Designing an antibody Fv against a TusA-family sulfurtransferase

The target is a sulfurtransferase TusA family protein from a Pseudomonadota bacterium, and the binder is an antibody Fv made of a heavy chain (VH) and a light chain (VL), each numbered sequentially from its first residue.

Target sequence: MARTERAAQTLDMKGMNCPMPLIWARNMMEIMEPGESIEVLATDPGTIRDFKVYAKSAGHELVNWSETRGLITILLKKGAA

Starting binder: VH: QVQLVQSGAEVKKPGSSVKVSCKASGGKISNLVLSWVRQAPGQGLEWMGWIFAILGTTNYAQKFQGRVIITADESSNTAYMELNSLKSEDTAVYYCAKNEKGFRISPGGTSDIIFGIWGQGTMVTVSS VL: DIVLTQTPLSLPVSLGDQASISCRSSQSLLDSNGNNYLHWYLQKPGQSPKLLIYKASNRYSGVPDRFSGSGSGTDFTLKISRVEAEDLGVYFCSQGLYTAPVTFGAGTKLELK

Backbone model:
């Protein structure tokens, strides 16, 4: 399940409630090139579902995610669309 | 390759304000984490704050909180640093500097900071 | 705030000398990933600072291999194996640890005897 792909940027959204992690990630995706990845750190439990929905609807790839002791880590890759 | 070109030298009176510009080429200003750093004559370097316009976020060093305003204008591809209520100790060369890629950034205003590209500097002299 | 203490503050040299500049941090600059967020800049007379070494030991693009950085945690060193005229100026260490405000050392002036 774990991947070795590394993000070009990291958004530290710990302590931010939904939908702030998604809003910030969406804004970053606008300036990224297809195939580039961003790492998002979060603590709001709803973040994983938000990013799953966003990746599918926007045509991005949710490469990997984890949740350990309340820390959520998401690796999101910009799609071609 | 990003280049940063700053506005010219300024002479100001105590109590006034200065607004220094930093124009980017070879990249969009809104896509940069851009800091302002100053250097008083014969002194070391002092970080003032940064802006990351694509995320609508700024961070100011506590010393300058309330006196400094950092902004960016996408249409002119230019960032600005405005310092208010000037005193003689604000006499310095003011630099804009671009952070290197691979940084971490937060809404709380912390970021990994490595200054790879610097503007040429703007001398601001505050005297009566 | 993290205080960076550079020694010496002035370093007189002859061309071709080896030079060594120390930077000591009031707290560890080693992050959980094993990176030391200590960077070195050179400011030549009349110029803006330029990045030489980032994350303690990595040479920035275009920096000659006579420059090397070492150290970990709180103690860091910049070395120049053979000083050239273009190396003269003021050297600053800086920390960019993501949890602290950026701070700089006071500088070390590398100058001819």
């Amino acid at each position: 399940m774990a991947r070795t792909e590394r993000a070009a940027q990291t958004l530290d959204m710990k302590g931010m409630n939904c939908p702030m992690p998604l809003i910030w990630a969406r804004n970053m995706m606008e300036i990224m090139e297809p195939g580039e990845s961003i790492e998002v750190l979060a603590t709001d439990p709803g973040t994983i579902r938000d990013f799953k929905v966003y990746a599918k609807s926007a045509g991005h790839e949710l490469v990997n995610w984890s949740e350990t002791r309340g820390l959520i880590t998401i690796l999101l890759k910009k799609g071609a669309a | 390759q990003v280049q940063l070109v700053q506005s010219g030298a300024e002479v100001k009176k105590p109590g006034s304000s200065v607004k220094v510009s930093c124009k980017a080429s070879g990249g969009k200003i809104s896509n940069l984490v851009l800091s302002w750093v100053r250097q008083a004559p014969g002194q070391g370097l002092e970080w003032m704050g940064w802006i990351f316009a694509i995320l609508g976020t700024t961070n100011y060093a506590q010393k300058f909180q309330g006196r400094v305003i950092i902004t960016a204008d996408e249409s002119s591809n230019t960032a600005y640093m405005e310092l208010n209520s000037l005193k003689s100790e604000d006499t310095a060369v003011y630099y804009c500097a671009k952070n290197e890629k691979g940084f971490r950034i937060s809404p709380g205003g912390t970021s990994d900071i490595i200054f790879g590209i610097w503007g040429q500097g703007t001398m601001v002299t505050v005297s009566s | 705030d993290i205080v960076l203490t550079q020694t010496p503050l002035s370093l007189p040299v002859s061309l071709g000398d080896q030079a060594s500049i120390s930077c000591r941090s009031s707290q560890s600059l080693l992050d959980s990933n094993g990176n030391n967020y200590l960077h070195w800049y050179l400011q030549k007379p009349g110029q803006s600072p330029k990045l030489l070494i980032y994350k303690a030991s990595n040479r920035y693009s275009g920096v000659p291999d006579r420059f090397s950085g070492s150290g970990s945690g709180t103690d860091f060193t910049l070395k120049i194996s053979r000083v050239e005229a273009e190396d003269l100026g003021v050297y600053f260490c800086s920390q960019g640890l993501y949890t602290a405000p950026v701070t700089f050392g006071a500088g070390t002036k590398l100058e001819l005897k």

Every pose and every verdict below is a structure prediction model's opinion of the interface, and nothing here was measured in a lab.

The first design carried a single replacement, I105M in VH. Position 105 lies in the middle of CDR-H3, the longest loop of the heavy chain. The model had not settled on a trustworthy pose for the starting binder, so no contact could be assigned to I105. The replacement swaps a branched, oily side chain for a longer, more flexible one.

The design ranked worse than the starting binder, which stayed as the incumbent. It had no reliable pose either, so the contacts cannot say why.

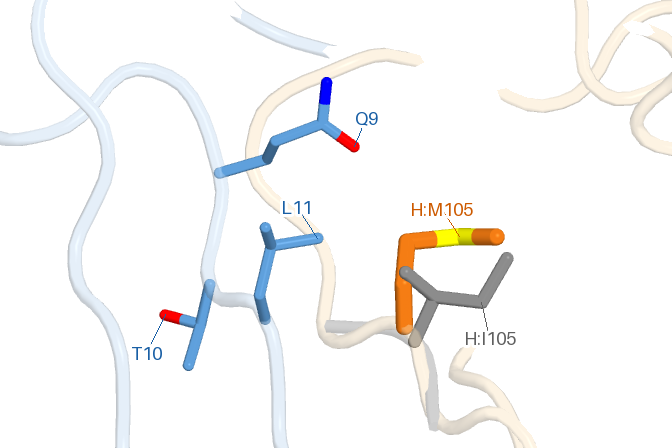
VH I105M, with the old side chain in gray, the new one in orange and target residues Q9, T10 and L11 in blue. Each close-up shows one of several predicted models, with close polar atoms joined by dashes; the text follows the consensus of the predictions, so the two can differ.

Next came VH T110I, further along CDR-H3. Again there was no dependable pose from which to read the old residue's contacts. The replacement exchanges a small polar side chain for a larger, greasy one.

This design ranked better and became the new incumbent. I110 itself made no steady contact with the target, so any benefit is probably indirect, perhaps through how the loop holds its shape.

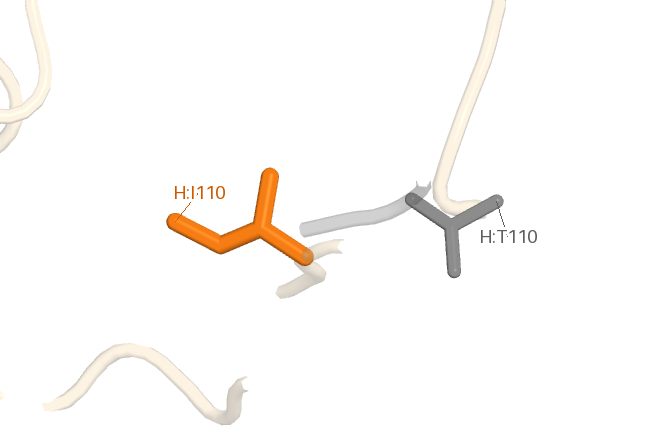
VH T110I, with the old binder laid onto the new pose; no target residue is close enough to be drawn.

The following design returned to position 105 with VH I105Y. In the incumbent's pose, I105 paired backbone to backbone with the target's T10 and D12, in the manner of neighboring strands. Tyrosine would keep that backbone but add a bulky aromatic ring with a polar tip.

Predicted binding was reduced, and the replacement was dropped. The model no longer offered a pose it trusted. One plausible reading is that the larger side chain suits this spot poorly.

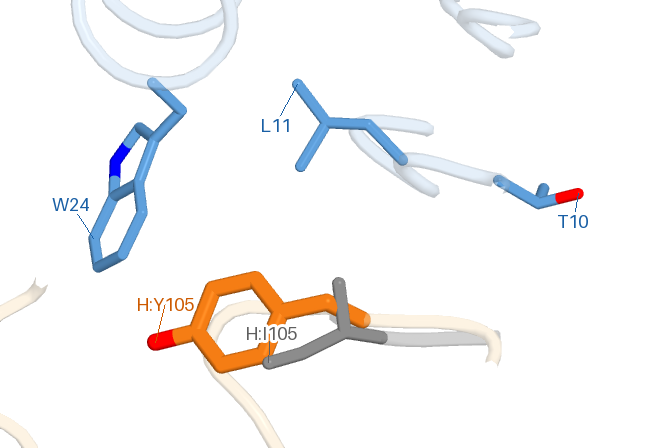
VH I105Y beside target residues T10, L11 and W24.

Two CDR-H3 replacements were then made together: VH R104K and VH S106E. R104 lay against the target's T10 and D12 and formed a salt bridge with D12, although the target's positively charged K14 was also close by. S106 rested against D12. Lysine preserves the positive charge of arginine, while glutamate puts a negative charge where a small, neutral side chain had been.

The pair is predicted to bind far more weakly, and the incumbent stood. With no reliable pose, the damage can't be divided between the two, but a glutamate next to D12 would be expected to repel it.

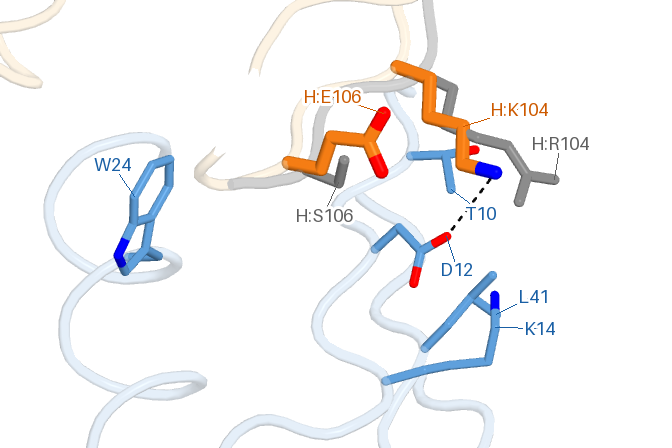
VH R104K and S106E, with target residues T10, D12, K14, W24 and L41.

Another pair followed: VH N31K in CDR-H1 and VH F103Y in CDR-H3. N31 sat against the target's I31. F103 sat against Q9, and its backbone hydrogen-bonded with that of T10.

The design ranked better, and both replacements were carried forward. K31 still lay along I31, while Y103 kept the contacts of F103 and added a hydrogen bond to Q9. That bond may have helped, since tyrosine brings a hydroxyl that phenylalanine lacks, but the pair was not separated.

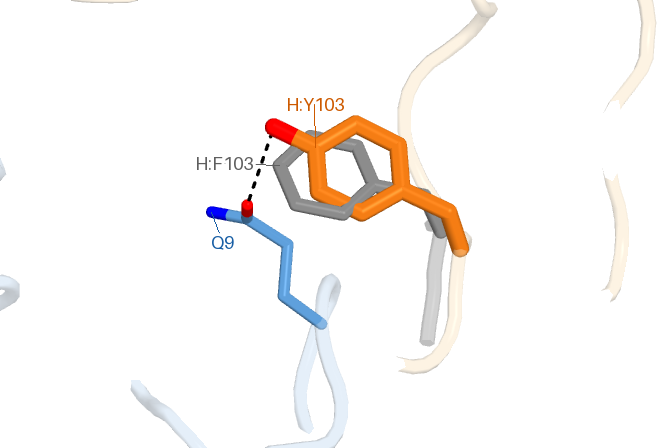
VH F103Y next to target residue Q9.

Three CDR-H3 replacements came next: VH G102T, I105Q and S106V. G102 paired through its backbone with the target's A8, I105 did the same with T10 and D12, and S106 touched D12. The new side chains are bulkier at 102 and 106, and polar instead of oily at 105.

This design is predicted to bind far more weakly and was set aside. The model lost its confident pose, and the three effects cannot be told apart. Extra bulk at 102, where the glycine backbone runs close to the target, is one possible cause.

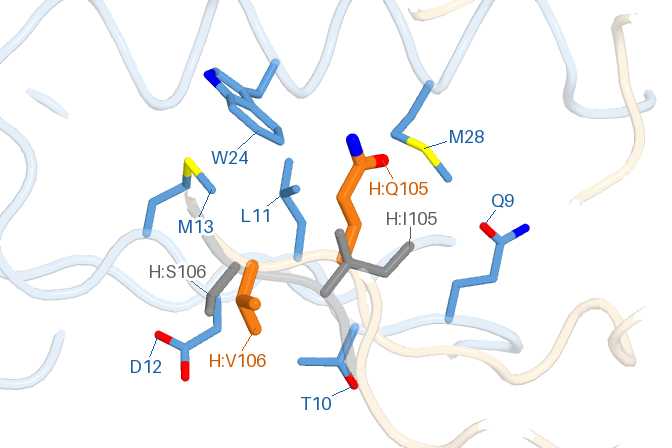
VH I105Q and S106V, with target residues Q9, T10, L11, D12, M13, W24 and M28.

The next design joined VH S30R in CDR-H1 with VH L55F in CDR-H2. S30 had no steady contact. L55 packed against W24 and M28 on one of the target's helices.

Predicted binding was improved, and both replacements entered the incumbent. R30 formed a salt bridge with the target's E30, and F55 covered N27 as well as W24 and M28. Elsewhere, I105 gained contact with L11, while T57 lost its contact with W24. Opposite charges and a broader aromatic surface both fit the gain, though their shares are unknown.

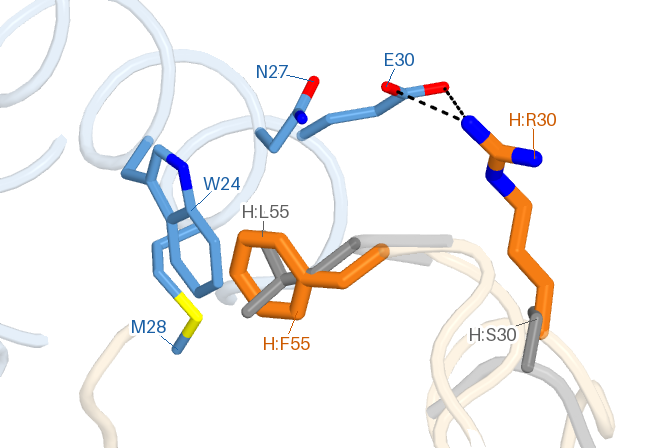
VH L55F and S30R, with target residues W24, N27, M28 and E30.

Position 55 changed again in VH F55Y, this time alongside VL Y54L. F55 covered W24, N27 and M28. Y54, a light-chain framework residue, only grazed the target's M1 and R3.

The combination ranked far worse and was not kept. Y55 held all of F55's packing and added a hydrogen bond to the backbone of W24, while L54 had no steady contact. Losing so slight a contact at VL 54 hardly accounts for a drop this large, so the contacts leave it unexplained.

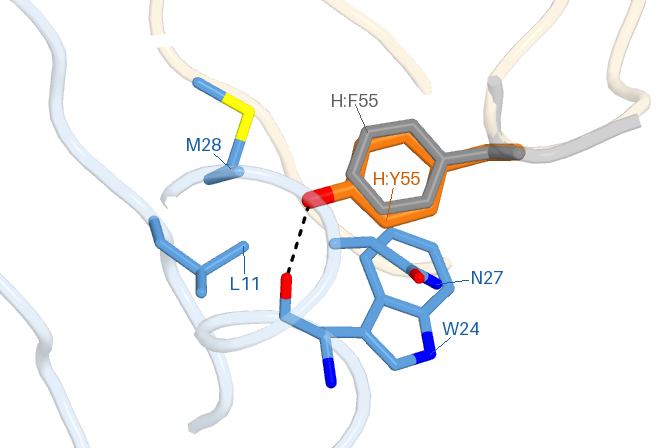
VH F55Y against target residues L11, W24, N27 and M28.

Three heavy-chain replacements were then tried at once: R30K, Y103V and R104G. R30 held its salt bridge with E30, Y103 packed on and hydrogen-bonded to Q9 while pairing through its backbone with T10, and R104 kept its salt bridge with D12.

Predicted binding was reduced sharply, and the incumbent was unchanged. No confident pose remained. Glycine at 104 removes the charge that faced D12, a likely contributor, but the design does not isolate it.

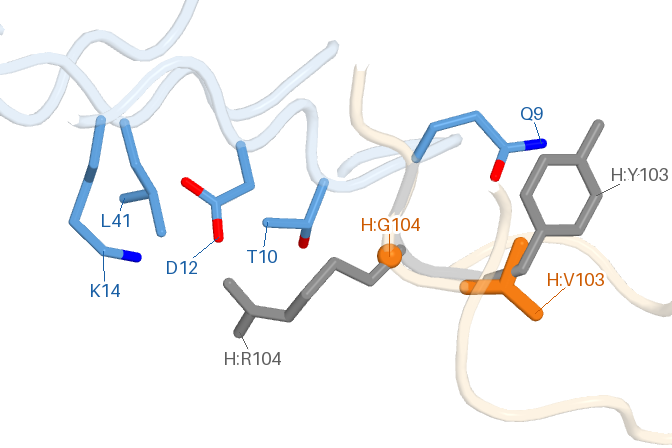
VH Y103V and R104G, with target residues Q9, T10, D12, K14 and L41.

A milder pair followed, VH V33L and VH I105L. V33, in CDR-H1, had no steady contact. I105 by now packed on L11, W24 and M28 in addition to its backbone pairing with T10 and D12.

Predicted binding was essentially unchanged, so neither replacement was adopted. L105 reproduced every contact of I105, and L33 still touched nothing steadily. Leucine and isoleucine are similar in size and greasiness, which fits the result.

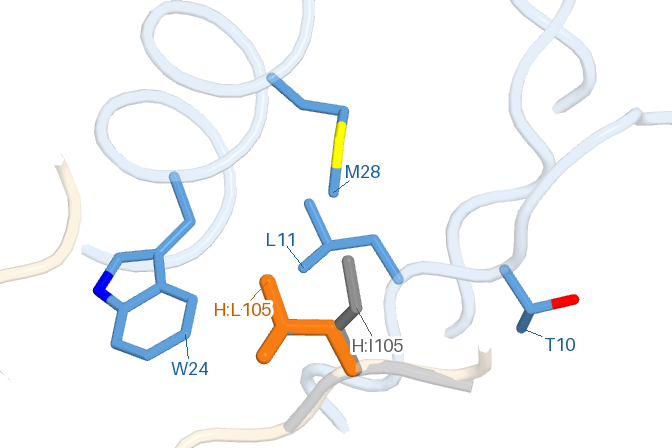
VH I105L among target residues T10, L11, W24 and M28.

Attention moved to the light chain with VL G96S, in CDR-L3. G96 had no steady contact with the target.

The design ranked worse and was dropped. S96 made no steady contact either, so nothing at the interface explains the loss; a less flexible loop is only a possibility.

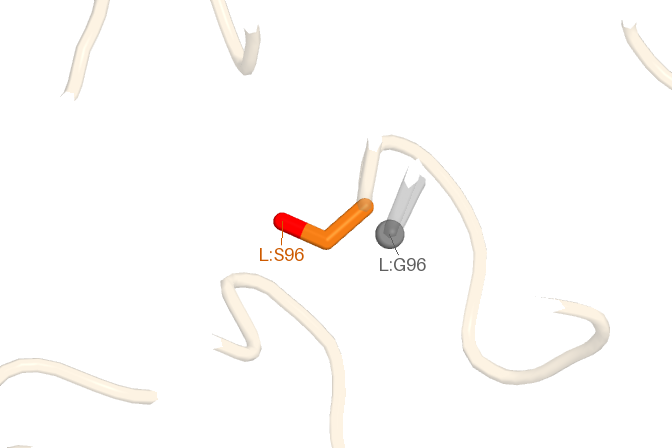
VL G96S, with no target residue close enough to be drawn.

The next replacement, VH A53P, fell in CDR-H2. A53 had no steady contact with the target, though its loop carries residues that do.

This one is expected to help, and it joined the incumbent. P53 made no contact of its own. Proline restricts the backbone, so it may hold the loop in a useful shape.

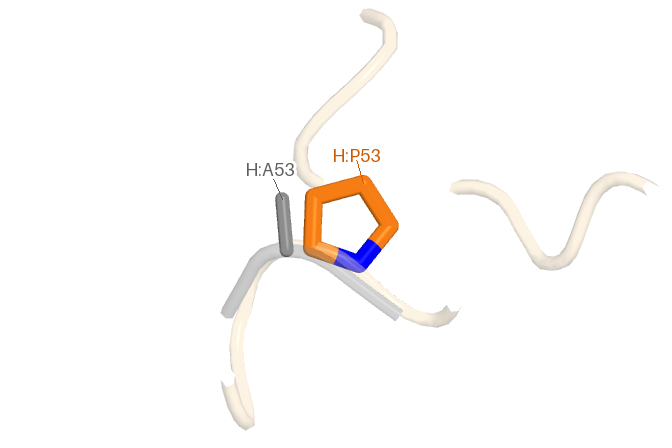
VH A53P, with no target residue close enough to be drawn.

Three more heavy-chain replacements arrived together: T57M in CDR-H2, with I105L and D112G in CDR-H3. Neither T57 nor D112 had a steady contact, while I105 had its backbone pairing and its packing on L11, W24 and M28.

The design ranked better, and all three were carried forward. M57 now packed on W24, L105 kept everything except its contact with M28, and G112 touched nothing steadily. K101 also gained contact with Q9. The added greasy surface at 57 could account for some of the improvement, but no single replacement can claim it.

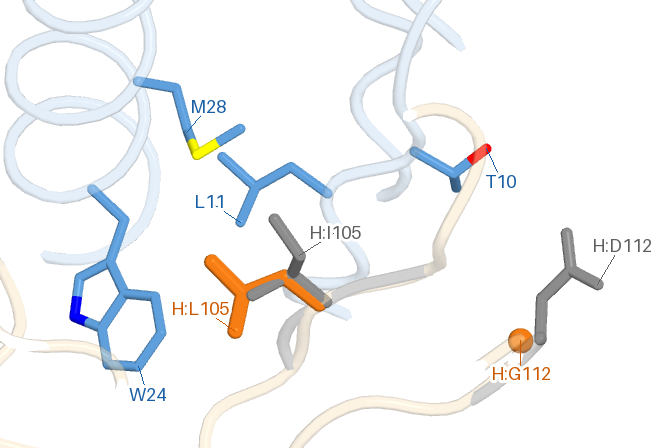
VH I105L and D112G, with target residues T10, L11, W24 and M28.

VH F52V and VH L105E were paired next. F52, in CDR-H2, packed on I31. L105 sat against L11 and W24 while its backbone paired with T10 and D12.

Predicted binding fell far below the incumbent's, and both were rejected. The confident pose was gone. A charged glutamate among greasy neighbors is a likely culprit, though the smaller side chain at 52 may have contributed.

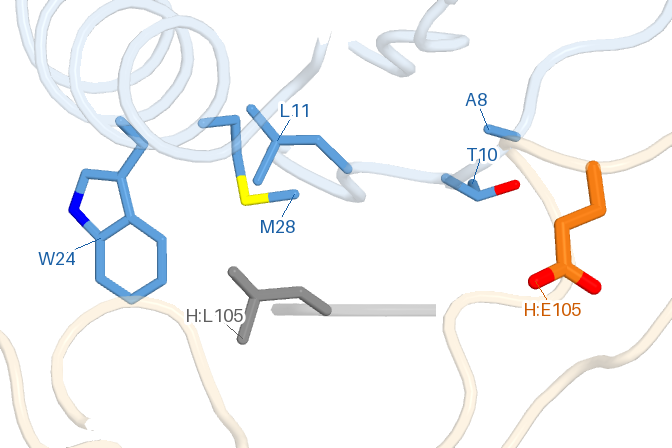
VH L105E, laid onto the earlier design's pose, near target residues A8, T10, L11, W24 and M28.

A single replacement, VH Y103F, then reversed an earlier one. In the current pose Y103 packed on Q9 and paired through its backbone with T10, but its side chain no longer showed the hydrogen bond to Q9.

The design came out level with the incumbent, which kept its tyrosine. F103 held the same contacts and also reached M28. With the hydroxyl making no listed bond, there was probably little to lose by removing it.

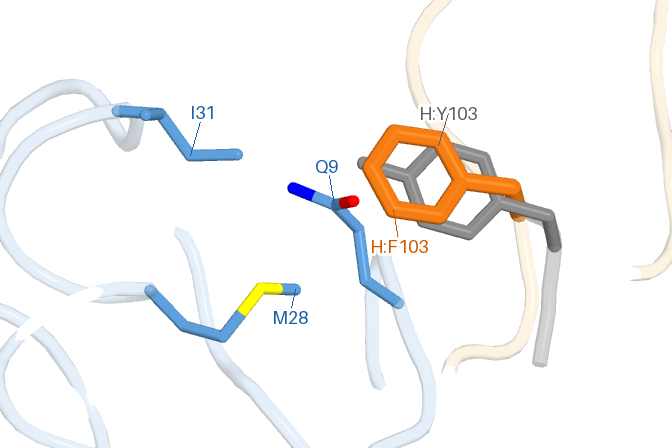
VH Y103F, with target residues Q9, M28 and I31.

VH F55Y was then tested without a light-chain partner. F55 packed on W24, N27 and M28, as before.

This design is predicted to bind more tightly, and it replaced the incumbent. Y55 kept that packing and added hydrogen bonds to the backbone of W24 and M28, while L105 regained contact with M28. A ring that packs and also offers a polar group suits this spot. The result also casts suspicion on VL Y54L in the earlier pairing, although the surrounding design had changed in between.

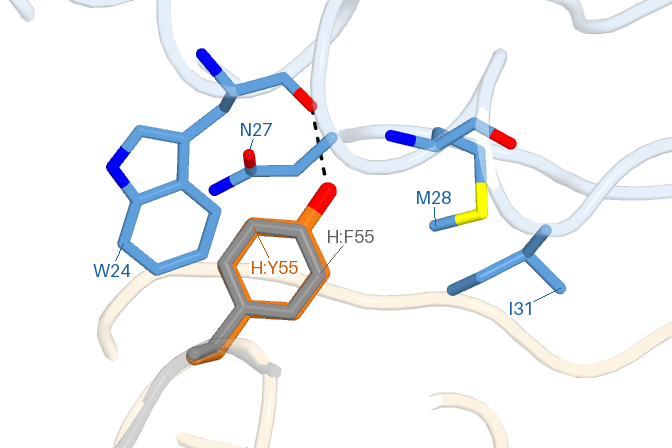
VH F55Y, with target residues W24, N27, M28 and I31.

That last design is the overall best. It ranks far better than the starting binder, and the model is confident of its pose.

Best design: VH: QVQLVQSGAEVKKPGSSVKVSCKASGGKIRKLVLSWVRQAPGQGLEWMGWIFPIYGMTNYAQKFQGRVIITADESSNTAYMELNSLKSEDTAVYYCAKNEKGYRLSPGGISGIIFGIWGQGTMVTVSS VL: DIVLTQTPLSLPVSLGDQASISCRSSQSLLDSNGNNYLHWYLQKPGQSPKLLIYKASNRYSGVPDRFSGSGSGTDFTLKISRVEAEDLGVYFCSQGLYTAPVTFGAGTKLELK

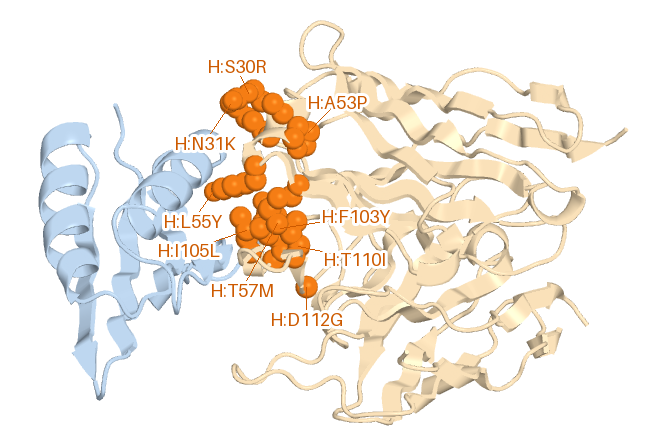
The whole complex, with the target in pale blue, the binder in pale orange and the side chains that differ from the start as orange spheres.

What the predictions favor is a heavy chain that grips this target in two ways. The first is CDR-H3 running along the strand from Q9 to D12. Position 105 wants a medium-sized greasy side chain, leucine or isoleucine: methionine and tyrosine each ranked worse alone, and glutamine and glutamate appeared only in designs that fell far behind. Position 104 appears to want arginine facing D12, and 102 and 106 are best left as glycine and serine, though their replacements were always tested in groups. Position 103 accepts tyrosine or phenylalanine equally well; valine failed only in company.

The second is CDR-H1 and CDR-H2 lying over the helix from W24 to I31. Position 55 favors an aromatic side chain, with tyrosine ahead of phenylalanine when tested alone. Arginine at 30 can pair with E30, methionine at 57 can cover W24, and lysine at 31 and phenylalanine at 52 both pack on I31, but the evidence for each comes from combined replacements. K101, beside E36 and Q9, and I54 and P107, which pack on greasy parts of the target, were never varied, so keeping them is the cautious choice.

The things to avoid are negative charge beside D12 or in the greasy pocket around 105, and casual changes to loop residues that touch nothing. T110I and A53P ranked better without steady contacts of their own, while VL G96S ranked worse, so a residue's distance from the target doesn't make it neutral.